Client: The target is a Cupin 2 conserved barrel domain protein from Hyphomicrobiales, and the binder is a nanobody.

Target sequence: MSDTPNPLDLMVVAPNNTKVLCENERVRVLEFQAKAGDHIGLHEHPEMVVYVLQRGRRSFTDEDGTVTVSDPEVGTAFIRTGRTVHTEEVLEDFRGLLIEFKG

Starting nanobody: EVQLLESGGGEVQPGGSLRLSCAASGFTLSKSIMSWYRQAPGKQREWVSVITPKGGTNYAESVKGRFTISRDNAKNTLYLQMSSLRAEDTAVYYCAKLKRGTPYRAYLYWGQGTLVTVKP

Folding the sequences together gives this model.
Amino acid sequence: MSDTPNPLDLMVVAPNNTKVLCENERVRVLEFQAKAGDHIGLHEHPEMVVYVLQRGRRSFTDEDGTVTVSDPEVGTAFIRTGRTVHTEEVLEDFRGLLIEFKG
Amino acid sequence: EVQLLESGGGEVQPGGSLRLSCAASGFTLSKSIMSWYRQAPGKQREWVSVITPKGGTNYAESVKGRFTISRDNAKNTLYLQMSSLRAEDTAVYYCAKLKRGTPYRAYLYWGQGTLVTVKP
Repeated sequence: MSDTPNPLDLMVVAPNNTKVLCENERVRVLEFQAKAGDHIGLHEHPEMVVYVLQRGRRSFTDEDGTVTVSDPEVGTAFIRTGRTVHTEEVLEDFRGLLIEFKG
Repeated sequence: EVQLLESGGGEVQPGGSLRLSCAASGFTLSKSIMSWYRQAPGKQREWVSVITPKGGTNYAESVKGRFTISRDNAKNTLYLQMSSLRAEDTAVYYCAKLKRGTPYRAYLYWGQGTLVTVKP
């Protein structure tokens, strides 16, 4: 038994769309960037705050098949409460910060 | 006791196909997050694919469209169907079961591995 990066972590499944900006034992801040037409495969997030740097429509599909569309304006901060597991279709170029809570 | 036994490795020509199997015992495979990893000589072990209890799947970019993870719940067995194989796919392939994890780190049970060699 050994420890390894979580295989559903966004950084593992989409390393070309993510960059760690800072991290400690309580929080990890990622910059997420994607272009229209990108598909982000199944991944999970802890509870996090999203801050929008570049507006772009994105569609999320959770494991139950529920589809949610997100298109918040630049400068919007919002919370995704609890654990989420979904796929993501990027409909328009998007950039944002993901402030993930570790505990 | 959790046990994972991989099989199906071997030598194959470029462009060829193989199906890897992972026979699981000591737990219900379909209730676990299961994954495949691989390790090429001189390189770190890398993630290949994952399947969740609800059947959601994902793949490393390097194998998307060529590899398919699946399972047979009646046989308690995980599979990796590999096609369009390339020299870069040469590695020991490992089946893994999530024991426990955080969003960032996973503690996994590992199988012993099965060698896949794609001839030059």

What is the site like?

Consultant: It is mostly loops: the target's N-terminal stretch, M1 to D9, and a surface that includes L42, R83 and the acidic E44, E63, D64 and E100. Numbering runs sequentially along each chain, without an antibody scheme. Every structure and binding outcome here is computed, and none is measured.

Client: Take the first trial. True or false: A to V at position 106 would cost the binder some predicted binding.

Consultant: False; it gains a great deal of predicted binding, and this becomes the working design. The starting nanobody has no reliable placement on the target. Now V106, in CDR3, makes a backbone-to-backbone hydrogen bond with target T4 and rests against T4 and N6. Branched valine favors an extended backbone, which may help the two chains pair.

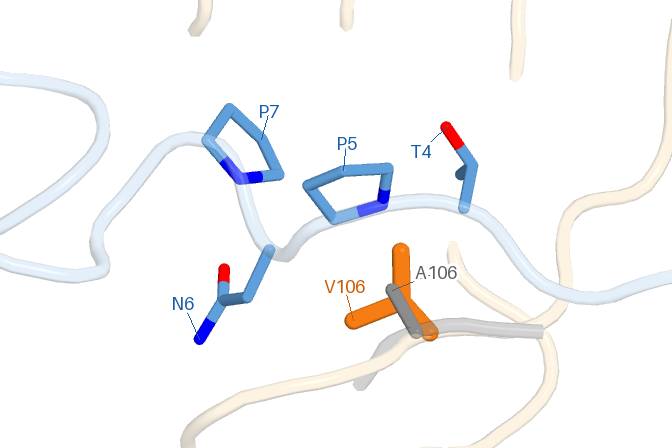
A to V at position 106 beside target T4 to P7, with the old side chain gray, the new one orange and target residues blue. Throughout, dashed lines are the polar contacts of just the one model drawn; the text goes by what most predictions agree on, which may be fewer bonds.

Client: Tell me plainly whether R to Y at position 105 helps or harms predicted binding.

Consultant: Neither, really, so R105 stays. In CDR3, it forms a salt bridge with target D3, hydrogen-bonds to that residue's backbone and lies along D3, T4 and P5. Tyrosine keeps only the packing against D3. New contacts may compensate: binder Y37 meets target T4, and binder T102 makes a backbone hydrogen bond to target N6.

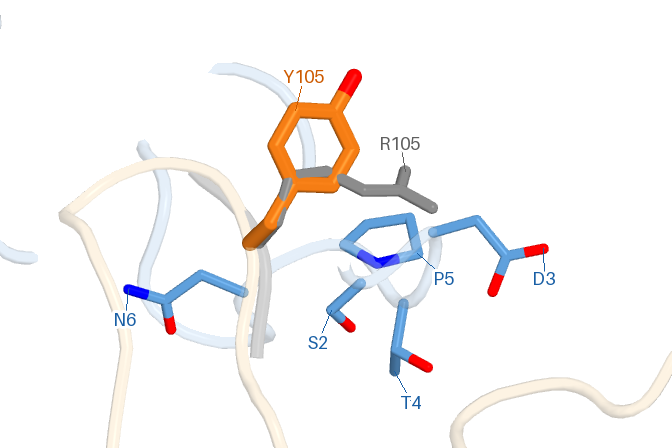
R to Y at position 105, with target S2 to N6.

Client: Tag T to L at position 57 as better, worse or a tie.

Consultant: A predicted tie, so T57 remains. Either side chain at this CDR2 position only grazes target L42, so the extra hydrophobic surface apparently finds little to cover.

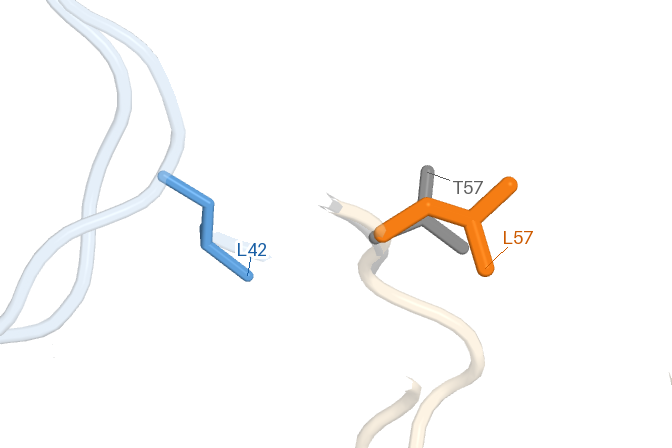
T to L at position 57, with target L42.

Client: Classify N to K at position 58 plus V to N at position 106 as affinity-enhancing, affinity-reducing or neutral.

Consultant: Strongly affinity-reducing in the prediction, and both are dropped. N58, in CDR2, touches target G41 and hydrogen-bonds to the backbone of target L42, while binder V106 pairs with target T4. The variant has no dependable docked position. Two separate contact points change together, so either could be responsible.

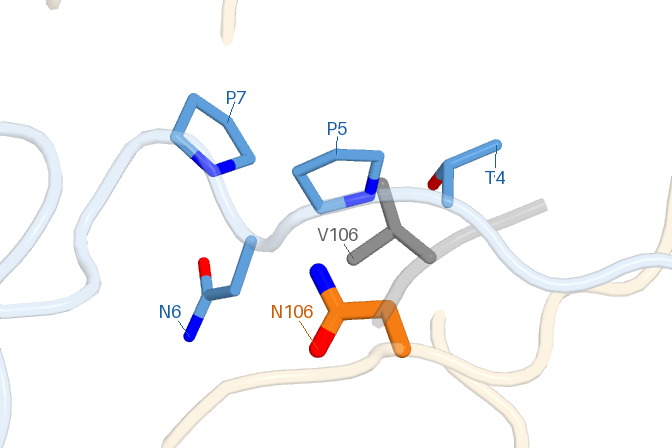
V to N at position 106, with target T4 to P7.

Client: Is T to M at position 57 an upgrade or a downgrade?

Consultant: Neither; it is modelled as a sideways move, and threonine stays. Methionine is longer and more flexible, yet it too merely brushes target L42.

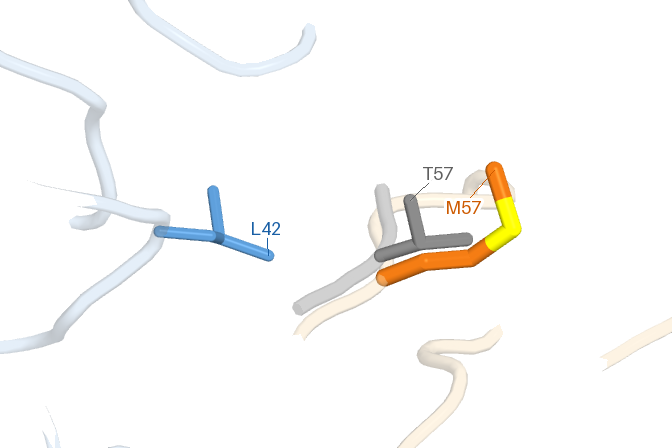
T to M at position 57, with target L42.

Client: What's the predicted binding outcome of G to A at position 56?

Consultant: No meaningful shift, so glycine is kept. G56, in CDR2, hardly reaches target L42 and E63. Alanine settles against L42, and binder T102 gains a backbone hydrogen bond to target N6. There seems to be room for a methyl group, but little reward.

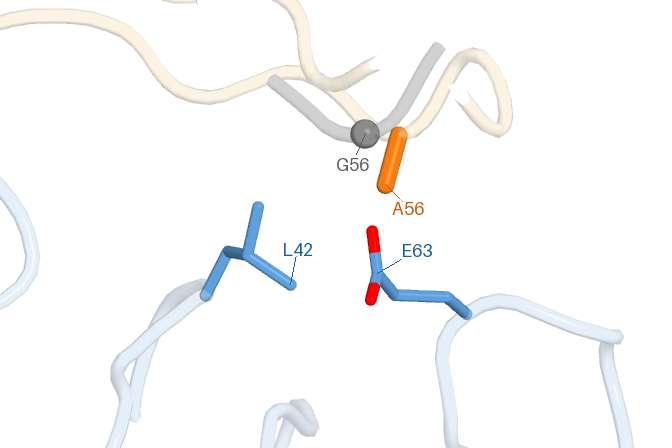
G to A at position 56, with target L42 and E63.

Client: True or false: G to D at position 56 with Y to V at position 107 would cost some binding.

Consultant: True, much predicted binding is lost, and neither is kept. No convincing complex emerges. Aspartate may be repelled by target E63, while valine removes the CDR3 ring that lies against target S2 and D3. This trial cannot separate those effects.

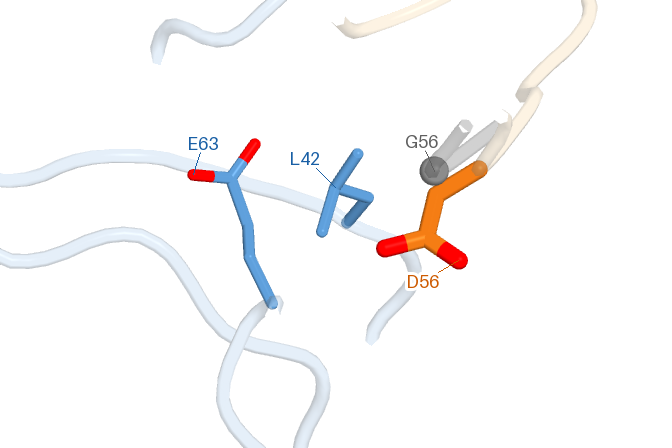
G to D at position 56, with target L42 and E63.

Client: Tell me plainly whether R to G at position 105 helps or harms.

Consultant: It harms predicted binding severely, so arginine stays. The nanobody can no longer be placed with confidence. Glycine has no side chain to replace arginine's salt bridge or its packing along target D3 to P5, and it may also loosen the loop beside binder V106.

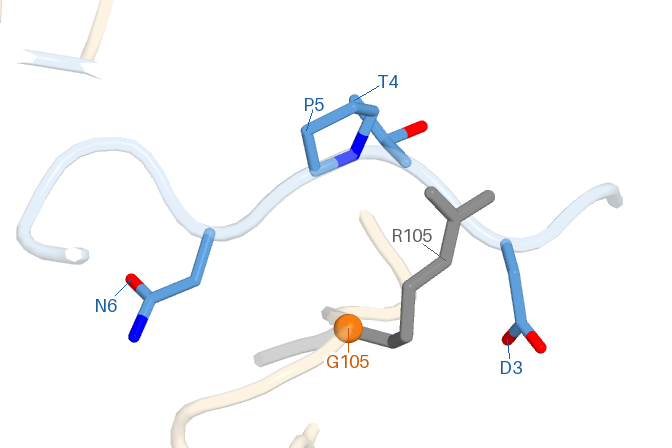
R to G at position 105, with target D3 to N6.

Client: Tag Y to N at position 107: better, worse or tie?

Consultant: Worse, by prediction, so tyrosine remains. Its ring covers target S2 and D3, whereas the smaller asparagine holds no lasting contact. Binder Y104 also loses its hydrogen bond to target E100. A backbone hydrogen bond from binder T102 to target N6 appears, but evidently does not make up the difference.

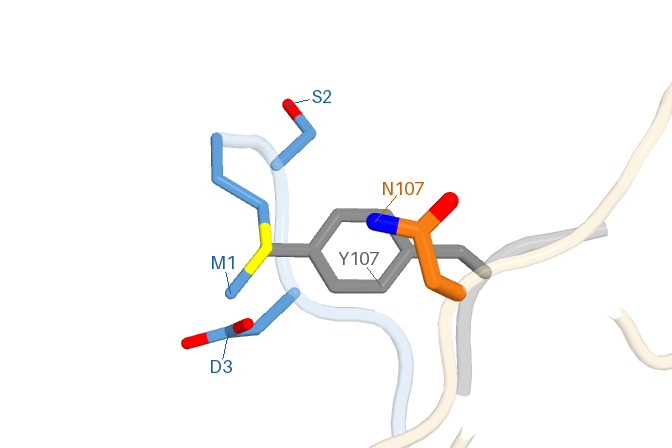
Y to N at position 107, with target M1, S2 and D3.

Client: How would you classify the effect on affinity of T to Y at position 52?

Consultant: As sharply affinity-reducing in the model, so it is set aside. T52, in CDR2, hydrogen-bonds to target E63, and the variant finds no reliable fit. Tyrosine also has a hydroxyl, but carries it much farther out on a bulky ring, probably losing that bond and crowding the site.

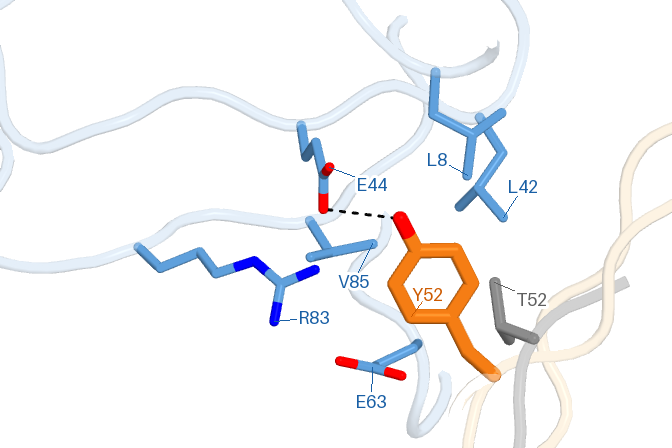
T to Y at position 52, with target residues including L42, E44 and E63.

Client: Is R to L at position 105 an upgrade or a downgrade?

Consultant: A large predicted downgrade, and the working design is unchanged. No trustworthy arrangement remains. Leucine cannot make arginine's polar contacts with target D3, but tyrosine loses those too and ties. Perhaps the position needs a long or flat side chain with a polar end.

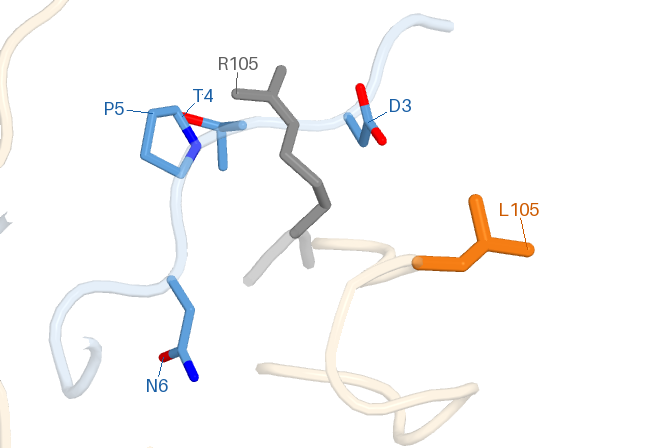
R to L at position 105, laid onto the earlier design's pose, with target D3 to N6.

Client: What's the binding outcome of I to T at position 33?

Consultant: A large predicted improvement, and T33 joins V106 in the working design. I33, in CDR1, only skims target L8, and threonine has no persistent target contact, so the contacts don't explain the gain. A smaller, more polar residue might let the neighboring loops settle.

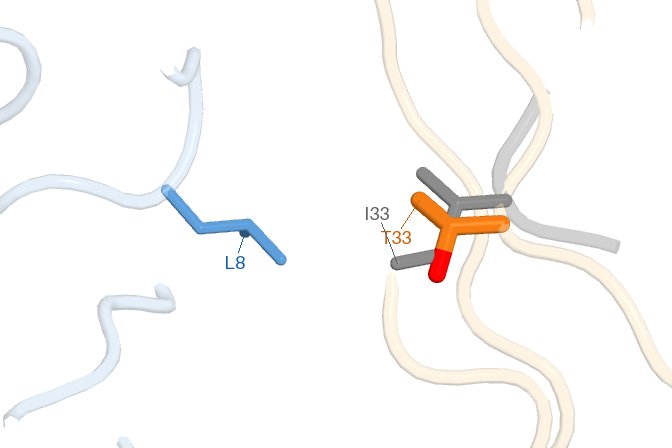
I to T at position 33, with target L8.

Client: True or false: T to L at position 28 with G to T at position 101 would cost some binding.

Consultant: False; predicted binding rises, and both are carried forward. Position 28, in CDR1, stays clear of the target either way. Position 101, in CDR3, goes from no stable contact to a light touch on target D3. Elsewhere, binder V50 now meets target L8, and binder R100 forms a salt bridge with target E44, though it also nears the like-charged target R83. The benefit may be indirect, and neither change can be credited alone.

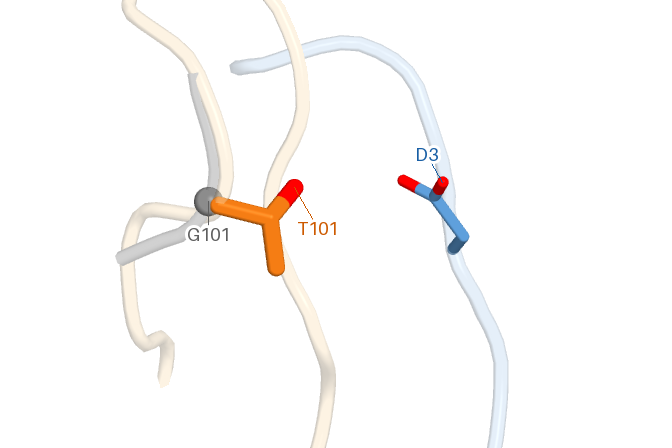
G to T at position 101, with target D3.

Client: On this working design, tell me plainly whether R to Y at position 105 helps or harms.

Consultant: It helps predicted binding, and Y105 is adopted. Arginine's salt bridge and hydrogen bond to target D3 go, but this time the ring lies along D3, T4 and P5. Binder Y37 gains contact with target T4, and binder Y107 with target S2. In exchange, binder Y104 leaves target P46, and binder L108 loses its backbone pairing with S2. Since the same change ties earlier, the intervening changes presumably let the ring sit more fully.

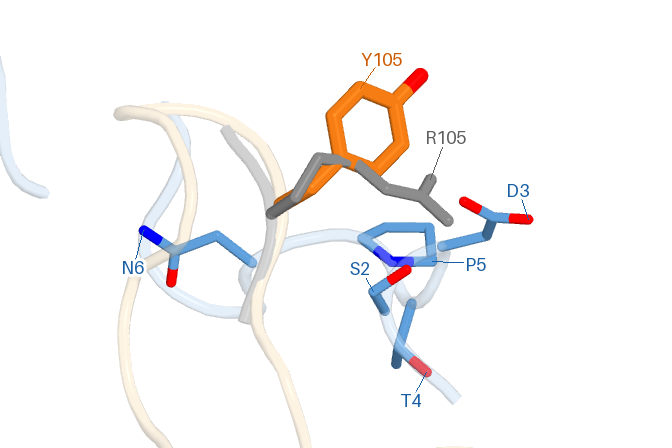
R to Y at position 105, with target S2 to N6.

Client: Tag G to K at position 56 plus V to H at position 106 as better, worse or a tie.

Consultant: Far worse in the prediction, so neither is kept. The complex loses any clear placement. Lysine adds bulk where glycine sits near target L42 and E63, and histidine may fit poorly where valine meets target T4 and N6. Either or both could be at fault.

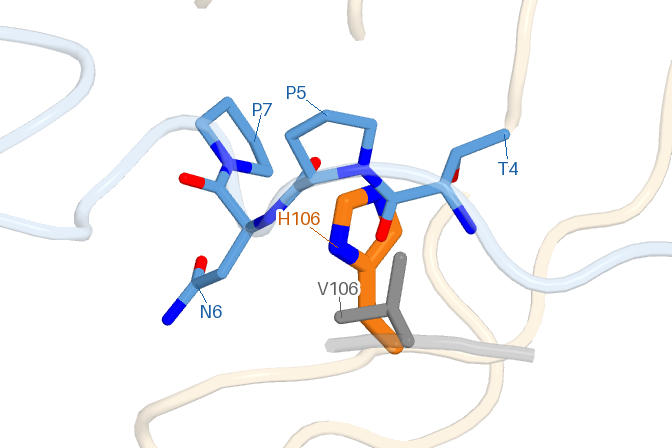
V to H at position 106, with target T4 to P7.

Client: Classify G to E at position 56 as affinity-enhancing, affinity-reducing or neutral.

Consultant: It is predicted to be heavily affinity-reducing, so G56 stays. This change alone leaves no credible docking. Glycine's slight contacts with target L42 and E63 seem little to lose, and alanine is tolerated, so the likely trouble is greater bulk, a negative charge beside E63, or both.

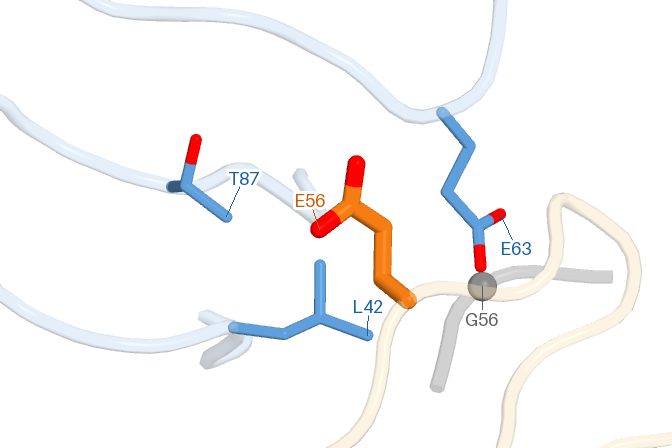
G to E at position 56, with target L42, E63 and T87.

Client: Is Y to D at position 107 an upgrade or a downgrade?

Consultant: A downgrade in expected binding, so tyrosine is retained. It rests on target S2, while aspartate keeps no consistent contact. Binder L98 loses target P7, and binder R100 moves away from both its salt-bridge partner E44 and target R83. Binder V106 picks up P7, and binder T102 gains a backbone hydrogen bond to target N6. As with asparagine, a short polar side chain seems a poor substitute for the ring.

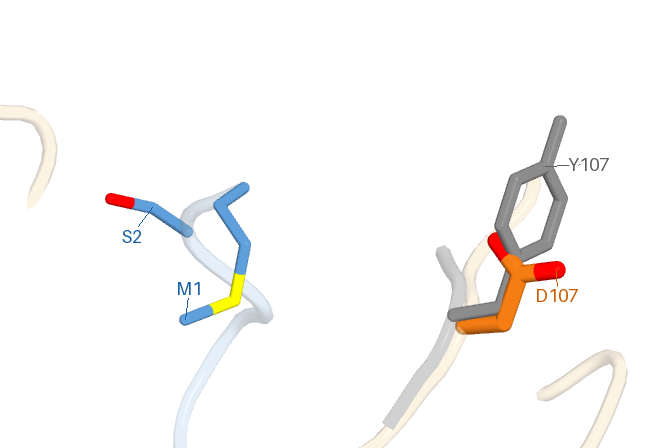
Y to D at position 107, with target M1 and S2.

Client: Which design ranks highest overall?

Consultant: The one carrying L28, T33, T101, Y105 and V106. Its predicted binding is far better than the start's, and its interface is modelled with confidence.

Its sequence: EVQLLESGGGEVQPGGSLRLSCAASGFLLSKSTMSWYRQAPGKQREWVSVITPKGGTNYAESVKGRFTISRDNAKNTLYLQMSSLRAEDTAVYYCAKLKRTTPYYVYLYWGQGTLVTVKP

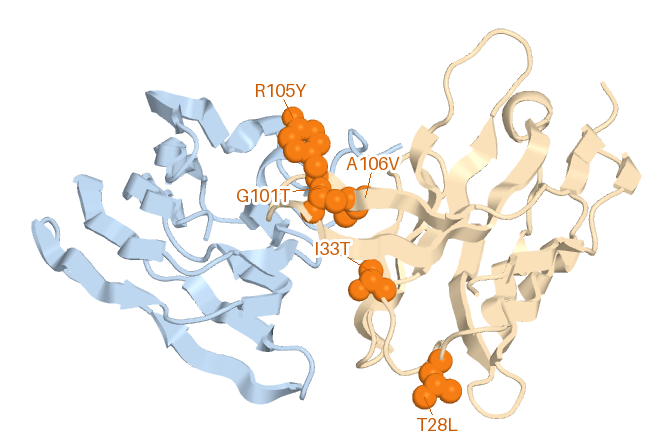
The whole final complex, with the target pale blue, the binder pale orange and side chains that differ from the start as orange spheres.

Client: So what does this target want from a binder?

Consultant: The predictions favor a CDR3 that runs along the target's N-terminal stretch, with binder Y104 and V106 pairing backbone to backbone with target N6 and T4, respectively. They favor valine at 106, flanked by tyrosines, although tyrosine's edge over arginine at 105 depends on the rest of the design. Binder Y104 also reaches target D9, R28 and K102 and hydrogen-bonds to E100, while the hydrophobic binder residues W47, V50 and L98 gather around target P7.

The acidic surface is met by polar and positive side chains: binder T52 with target E63, binder K54 with target D64, and binder R100 with target E44. Binder N58 holds the backbone of target L42. At binder position 33, threonine is favored over isoleucine despite making no steady contact.

In the binder, the predictions argue against glycine or leucine at 105, short polar residues at 107, tyrosine at 52 and glutamate at 56, which is safest kept small. Leucine or methionine at 57 brings no expected gain.